The target was methylated-DNA--protein-cysteine methyltransferase from Thermotogota.

Target sequence: MERIGIVNIPLGSVIIEVESGKLIAVRLTNEVLQEKELSIFTKQFKEYFAGKRKIFDLPYVLELPEFSKRVLEYIRNIPYGQVMTYKQVAEALGKPGGARAVGQAMRRNPLPVLFPCHRVVAKDGMGGFLGGQEWKQFLLSLEGSRYVAK

Starting minibinder, the first template: SNLTPEEQEAEYKRIAREIWKDKDFRKAFKKKFEKRLGKNASEEKFKKLALNFAPYMAPYYTLVKLQQ

The two are predicted to dock like this:
């Protein structure tokens, strides 16, 4: 049975989908929806957005092609408040010249925030983000990142 | 921090009230939420909404100031 949690912040809503006790999706919207508690899932996201939590401890399912899964599992090791470039991530995965493929994998991240694709930036700026630039800037600013857009 | 939950909530609200003193922030906040509350909503209605977001106001304030 699928269950829904909704966390409201000033920027919008974080929609959290859980199936069989495991996180299966996170969606970010600028629309403010009706808040809905969901156990430890909404608790930890609230703590993160309040600046009180740096590491998530939540069960999840990540069903993706092997390369995409490898990218997302790698970026989870990027510490809170730090960033890497797309090129650096590609090189770390043994794929020099693979920065575009890394970006494509991140655009299909079903669990943004938990798998911190916002911590991957372009050499000369923030780069893209599946929730849009305002959400990426917010997440980087929340974490105290140096790559916050001027 | 060593604050109780009640003390933490009070501290969040204190910070949110301090943020609300910033005129440029109030303008941005009202523009963001005018569709939800209506263009003619009172200053007090916007402030009440901001206080409902108290735990998140400090990081949101940082974002708004970066955009100014």
């Amino acid at each position: 049975m699928e269950r829904i949690g909704i966390v409201n912040i000033p920027l919008g809503s974080v929609i959290i989908e859980v199936e069989s006790g495991k996180l299966i999706a996170v969606r970010l919207t600028n629309e403010v929806l009706q808040e809905k508690e969901l156990s430890i899932f909404t608790k930890q996201f609230k703590e993160y957005f309040a600046g009180k939590r740096k590491i998530f401890d939540l069960p999840y399912v990540l069903e993706l092609p092997e390369f995409s899964k490898r990218v997302l599992e790698y970026i989870r090791n990027i510490p809170y408040g730090q960033v890497m470039t797309y090129k650096q991530v590609a090189e770390a995965l043994g794929k020099p010249g693979g920065a575009r493929a890394v970006g494509q994998a991140m655009r299909r991240n079903p669990l943004p925030v938990l798998f911190p694709c916002h911590r991957v930036v372009a050499k000369d700026g923030m780069g893209g983000f599946l929730g849009g630039q305002e959400w990426k800037q917010f997440l980087l600013s929340l974490e105290g990142s140096r790559y916050v857009a001027k | 921090s060593n604050l109780t939950p009640e003390e933490q909530e009070a501290e969040y609200k204190r910070i949110a009230r301090e943020i609300w003193k910033d005129k440029d922030f109030r303008k941005a906040f009202k523009k963001k939420f005018e569709k939800r509350l209506g263009k003619n909503a009172s200053e007090e209605k916007f402030k009440k909404l901001a206080l409902n977001f108290a735990p998140y106001m400090a990081p949101y304030y940082t974002l708004v100031k970066l955009q100014q």

All structures and binding outcomes here were computed, not measured.

## Variant 1

The binder was mutated from F to Q at position 53, in helix 3, where the phenylalanine lay against the target's N8, I9 and P10. In the prediction, this seemed to hurt binding, and the template stayed as it was. The glutamine could not be placed reliably, but a flexible polar amide was probably a poor substitute for a ring covering isoleucine and proline.

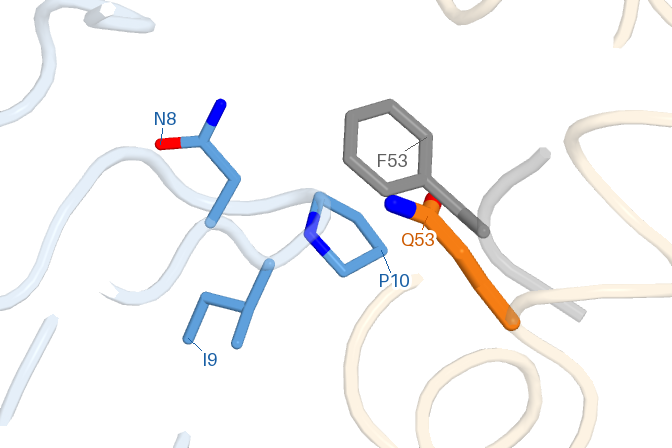
F to Q at position 53, with the old side chain gray, the new one orange and target N8, I9 and P10 blue. The close-ups each come from a single predicted structure, whose polar contacts are dashed; the text counts only contacts that most of the models share.

## Variant 2

In helix 1, Y to Q at position 12 replaced a tyrosine that grazed the target's A50 and K52. Binding was expected to be on par with the template's, and the mutation was not kept. The glutamine only brushed K52, suggesting that the ring had contributed little at this edge of the interface.

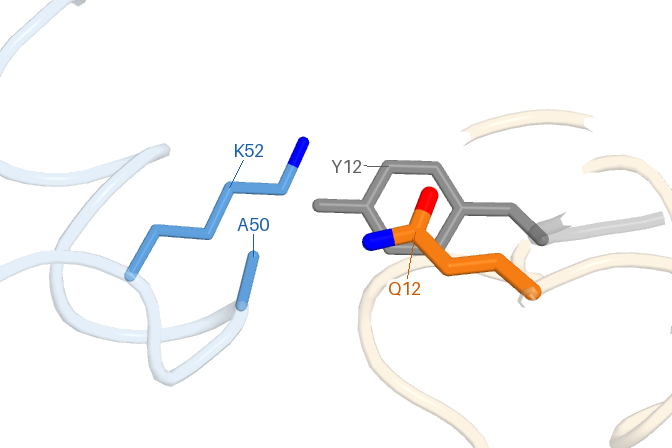
Y to Q at position 12, beside target A50 and K52.

## Variant 3

The mutation L to Y at position 63 changed a helix 3 leucine that rested on the target's Q137 and F138. The interface was predicted to bind far better, and this variant became the template. Tyrosine kept both contacts and also reached the target's L11. Its larger aromatic side chain probably covered the surface around F138 more fully.

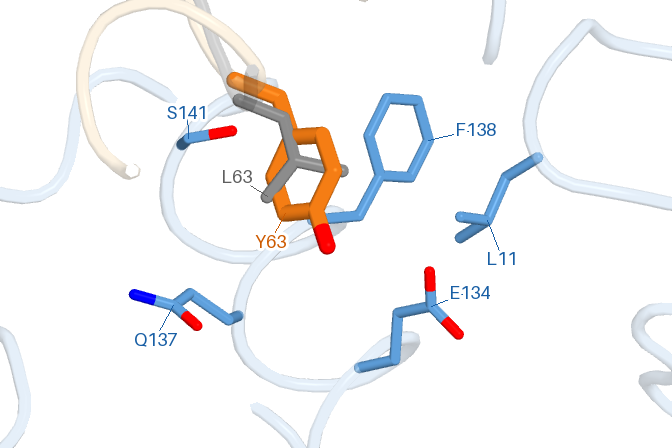
L to Y at position 63, with target L11, Q137 and F138.

## Variant 4

Also in helix 3, Y to L at position 56 replaced a ring nestled among the target's I9, P10, K46, F49 and A50. This appeared to hurt modelled binding badly, so the tyrosine stayed. No dependable pose emerged for the leucine, although a shorter, branched side chain would plausibly struggle to span that patch.

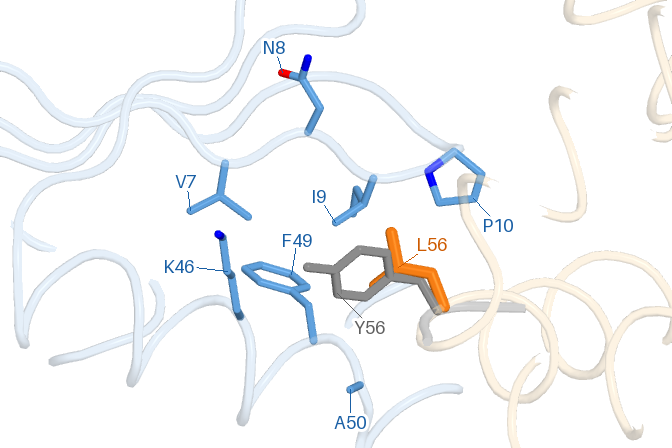
Y to L at position 56, overlaid on the template's pose, with target I9, P10, K46, F49 and A50.

## Variant 5

The mutation F to W at position 53 enlarged the ring lying on the target's N8, I9 and P10. Expected binding was much weaker than the template's, and the variant was dropped. Tryptophan held I9 and P10 but traded N8 for the target's V32, while the binder's K32 lost its hydrogen bond to the backbone of target L11. The bulkier ring may have shifted the binder against this loop.

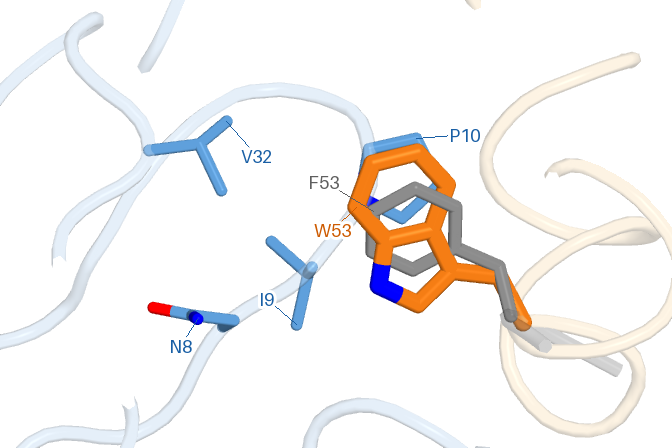
F to W at position 53, near target N8, I9, P10 and V32.

## Variant 6

In helix 2, F to N at position 33 removed a ring that leaned on the target's P10. The modelled interface bound about as well as before, and the template was retained. Asparagine hardly reached P10, but the binder's K32 gained a salt bridge to target E134, and its R36 met target V32 and hydrogen-bonded to the I9 backbone. These gains may have offset the lost packing.

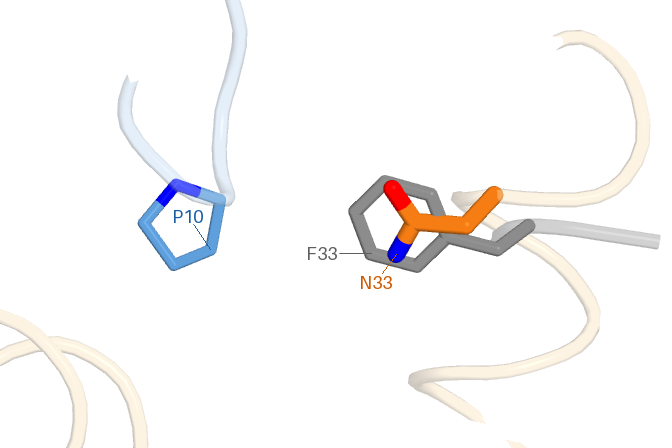
F to N at position 33, beside target P10.

## Variant 7

This variant combined K to V at position 32 with Y to L at position 63. The lysine had packed against target L11 and hydrogen-bonded to its backbone, while the tyrosine had covered target L11, Q137 and F138. The pair seemed to hurt predicted binding greatly and was discarded. Neither new residue could be positioned with confidence. Undoing the gain of variant 3 probably mattered, but the valine's own effect was not isolated.

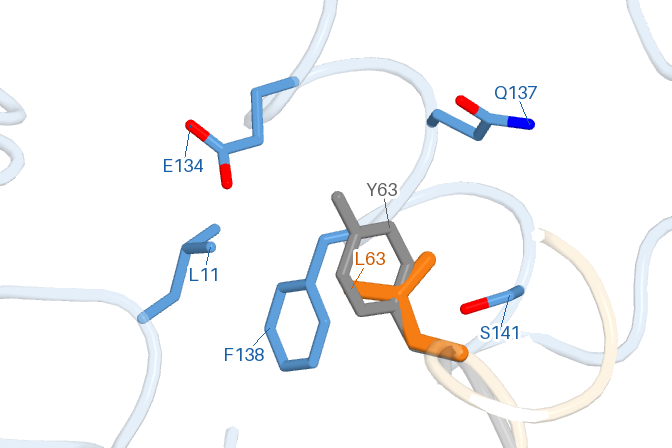
Y to L at position 63, overlaid on the template's pose, with target L11, Q137 and F138.

## Variant 8

Here Y to D at position 12 came with Q to L at position 67, near the end of helix 3. In the template, the tyrosine rested on target K52 and the glutamine skimmed target Q137. Binding was expected to be stronger, and both mutations were carried forward. The aspartate formed a salt bridge with K52, whereas the leucine made no lasting target contact. Charge pairing was a plausible reason, though neither mutation was tested alone.

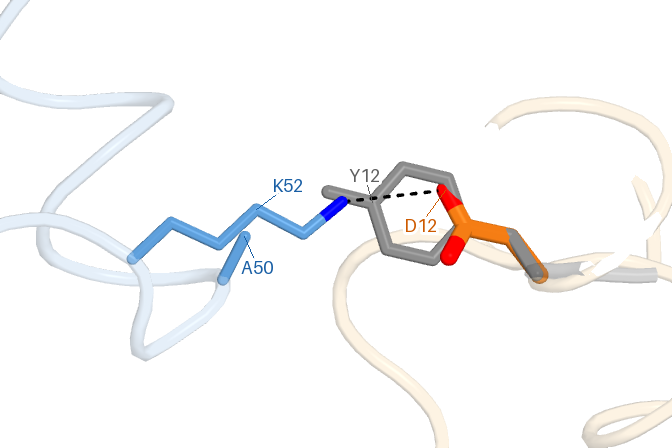
Y to D at position 12, near target A50 and K52.

## Variant 9

The mutation F to Q at position 33 put an amide in place of the ring on target P10. The interface was computed to bind better, making this the new template.

Glutamine hydrogen-bonded to the P10 backbone. The binder's K32 gained a salt bridge to target E134, and its K35 bonded to the backbone of target N30 and lay against V32, although binder Y63 lost touch with target L11. Being one carbon longer than asparagine, glutamine could probably reach a backbone group that the shorter amide had missed.

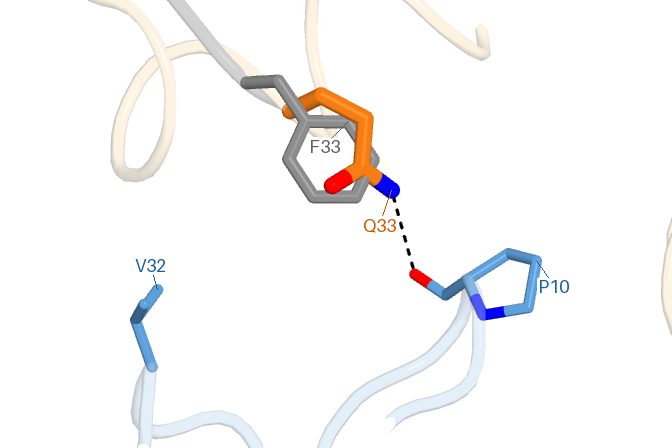
F to Q at position 33, with target P10 and V32.

## Variant 10

On the updated template, Y to L at position 56 again replaced the tyrosine contacting target I9, P10, K46, F49 and A50. It seemed very damaging to predicted binding and was rejected. Leucine retained only I9. The binder's K35 lost target N30 and V32, and its P59 lost target A50. New contacts from binder Y60 to target F138 and binder Y63 to target E134 apparently could not make up for the uncovered patch.

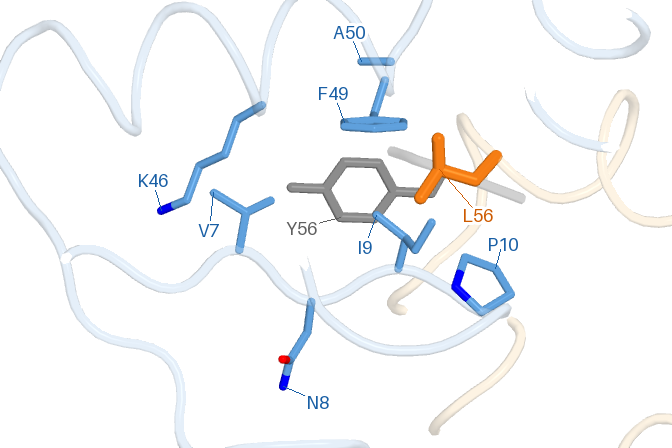
Y to L at position 56, among target I9, P10, K46, F49 and A50.

## Variant 11

With Y to M at position 56, a long, flexible side chain took over from the same tyrosine. Binding was expected to fall far below the template's, so methionine was not adopted. It touched the same target residues as tyrosine, yet binder K35 lost target N30 and V32, binder Y60 moved from target L11 to F138, and binder R36 gained backbone hydrogen bonds. Reaching the same neighbours probably did not reproduce the fit of a flat, rigid ring.

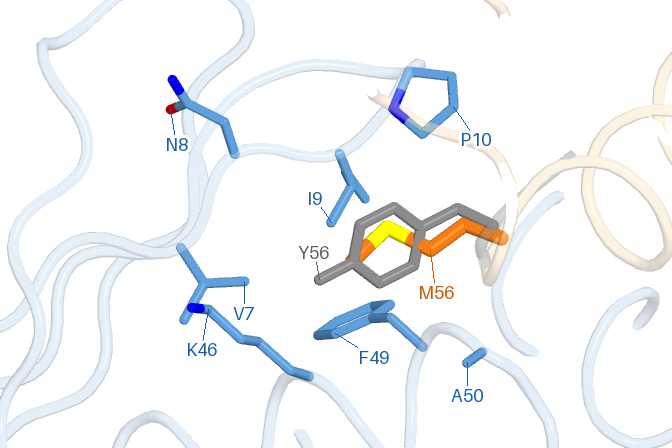
Y to M at position 56, with target I9, P10, K46, F49 and A50.

## Variant 12

Helix 3 received Y to M at position 60 and Y to T at position 63. The first tyrosine had lain on target P10 and L11, the second on target Q137, F138 and S141. The predicted interface bound far worse, and both tyrosines were retained.

Methionine kept the old contacts and added F138, while threonine hydrogen-bonded to the F138 backbone but lost S141. Among other shifts, binder K32 let go of target L11. Losing broad aromatic surfaces likely outweighed the new contacts, though the cost could not be divided between the mutations.

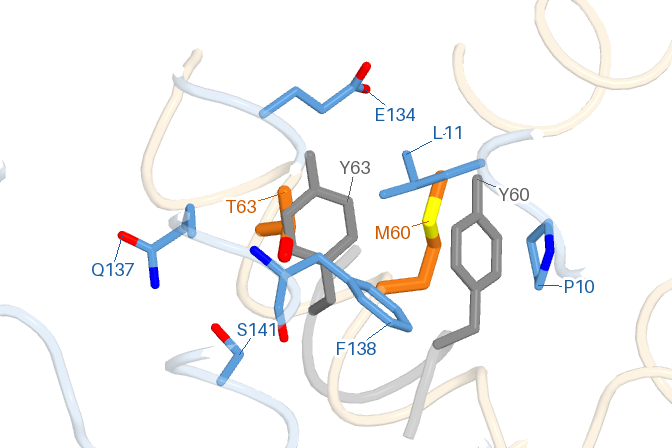
Y to M at position 60 and Y to T at position 63, with target P10, L11, Q137, F138 and S141.

## Variant 13

The mutation K to W at position 32 replaced the lysine that packed against target L11, bonded to its backbone and paired with target E134. It seemed to matter little for computed binding, and the template stood. Tryptophan hydrogen-bonded to the target backbone at P10 and L11 and lay against L11, N30 and E134. Together with new backbone bonds from binder K35 and R36, this may have balanced the lost salt bridge.

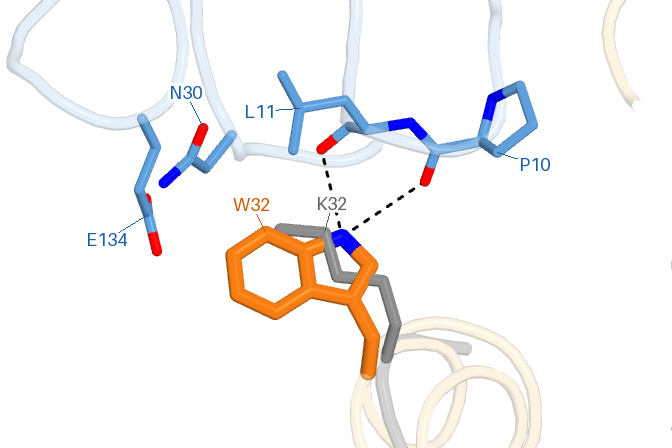
K to W at position 32, near target P10, L11, N30 and E134.

## Variant 14

Next, Q to D at position 33 altered the residue hydrogen-bonded to the backbone of target P10. Binding was expected to be weaker than the template's, so glutamine stayed. Aspartate scarcely met P10, and binder K35 lost target N30 and V32. Shorter and normally charged, aspartate cannot donate a hydrogen bond to a backbone carbonyl, which may explain the decline.

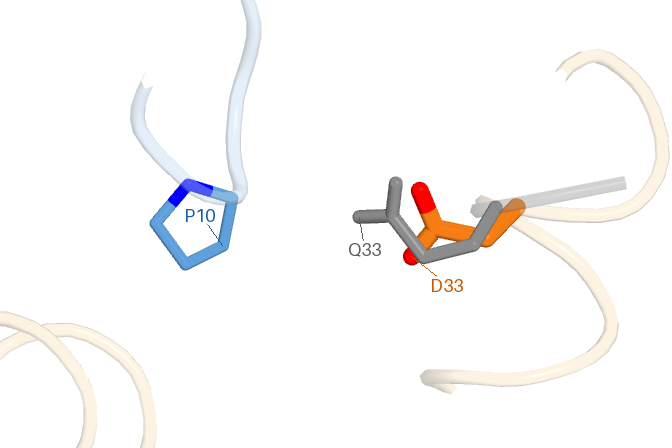
Q to D at position 33, beside target P10.

## Variant 15

The mutation K to R at position 32 preserved the positive charge facing target L11 and E134. The interface was predicted to bind much the same, and lysine remained. Arginine reproduced its contacts and added a hydrogen bond to target N30, while binder Y63 regained target L11. The extra bond perhaps did little more than replace one with water.

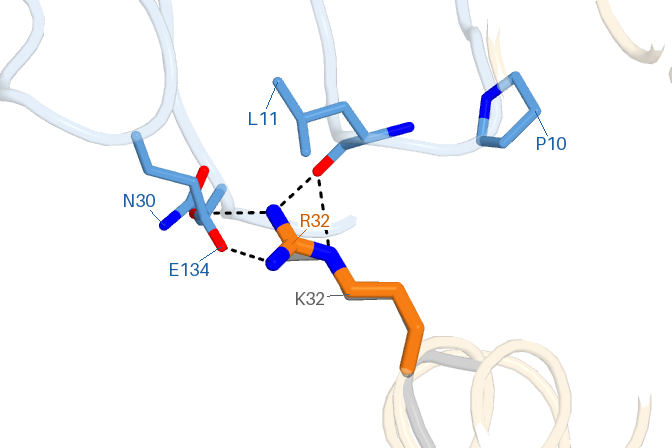
K to R at position 32, with target P10, L11, N30 and E134.

## Variant 16

This variant paired Q to I at position 33 with Y to F at position 56. The glutamine had bonded to the backbone of target P10, and the tyrosine had touched target I9, P10, K46, F49 and A50. Together they appeared to harm modelled binding severely, and neither was kept. Isoleucine met P10 without a hydrogen bond, and phenylalanine lost P10 altogether. The missing amide, the missing hydroxyl or both could have been responsible.

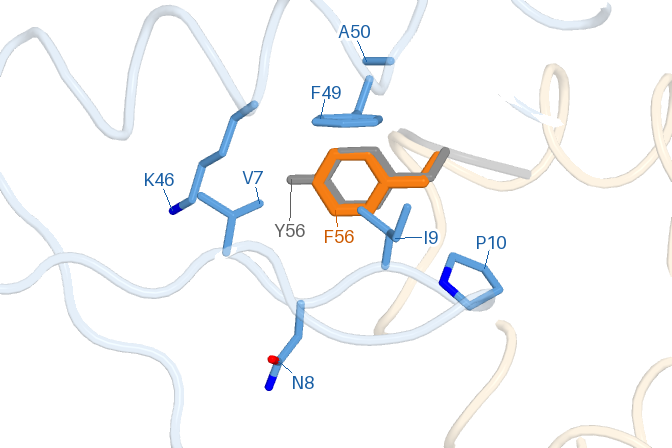
Y to F at position 56, among target I9, P10, K46, F49 and A50.

## Variant 17

Here D to F at position 12 accompanied P to D at position 59. In this template the aspartate only grazed target K52, while the helix 3 proline sat against target A50 and L142. Expected binding was far weaker, and the template was unchanged. Phenylalanine likewise just brushed K52, the new aspartate kept only L142, and binder Y56 lost target K46. Placing a charge against a nonpolar surface was a likely cost, but the pairing left that unproven.

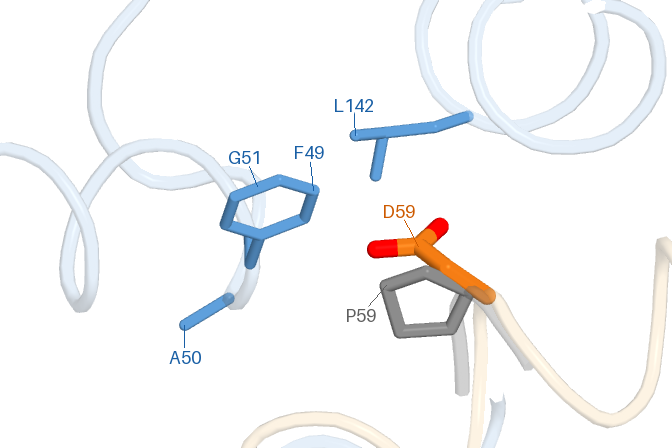
P to D at position 59, near target F49, A50, G51 and L142.

## The resulting design

Variant 9 was the best overall and was predicted to bind far better than the start, with a confidently modelled interface. It carried Y to D at position 12, F to Q at position 33, L to Y at position 63 and Q to L at position 67.

Final sequence: SNLTPEEQEAEDKRIAREIWKDKDFRKAFKKKQEKRLGKNASEEKFKKLALNFAPYMAPYYTYVKLLQ

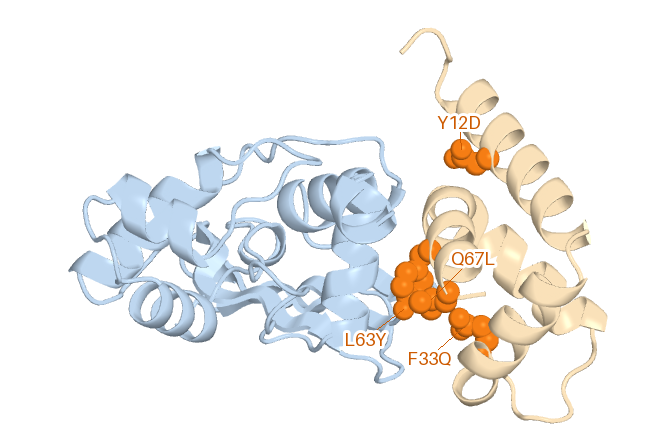
The final complex, with the target pale blue, the binder pale orange and side chains differing from the start as orange spheres.

The predictions favored a binder whose helix 3 laid aromatic rings over the target: F53 on target N8, I9 and P10, Y56 between target P10 and F49, and Y63 on target Q137, F138 and S141. Fit mattered as well as hydrophobicity, since tryptophan and glutamine both fared worse at position 53, as did leucine and methionine at 56. Paired mutations also supported keeping binder P59 and Y60, though less directly.

In helix 2, the predictions favored side chains able to donate hydrogen bonds to the target's backbone at P10 and L11. Glutamine did best at position 33, while lysine, arragine and tryptophan served about equally at 32. Aspartate at position 12, near target K52, was favored in combination with leucine at 67. The changes to avoid were shortening the glutamine at 33, enlarging the ring at 53 and trading the interface rings of helix 3 for smaller side chains.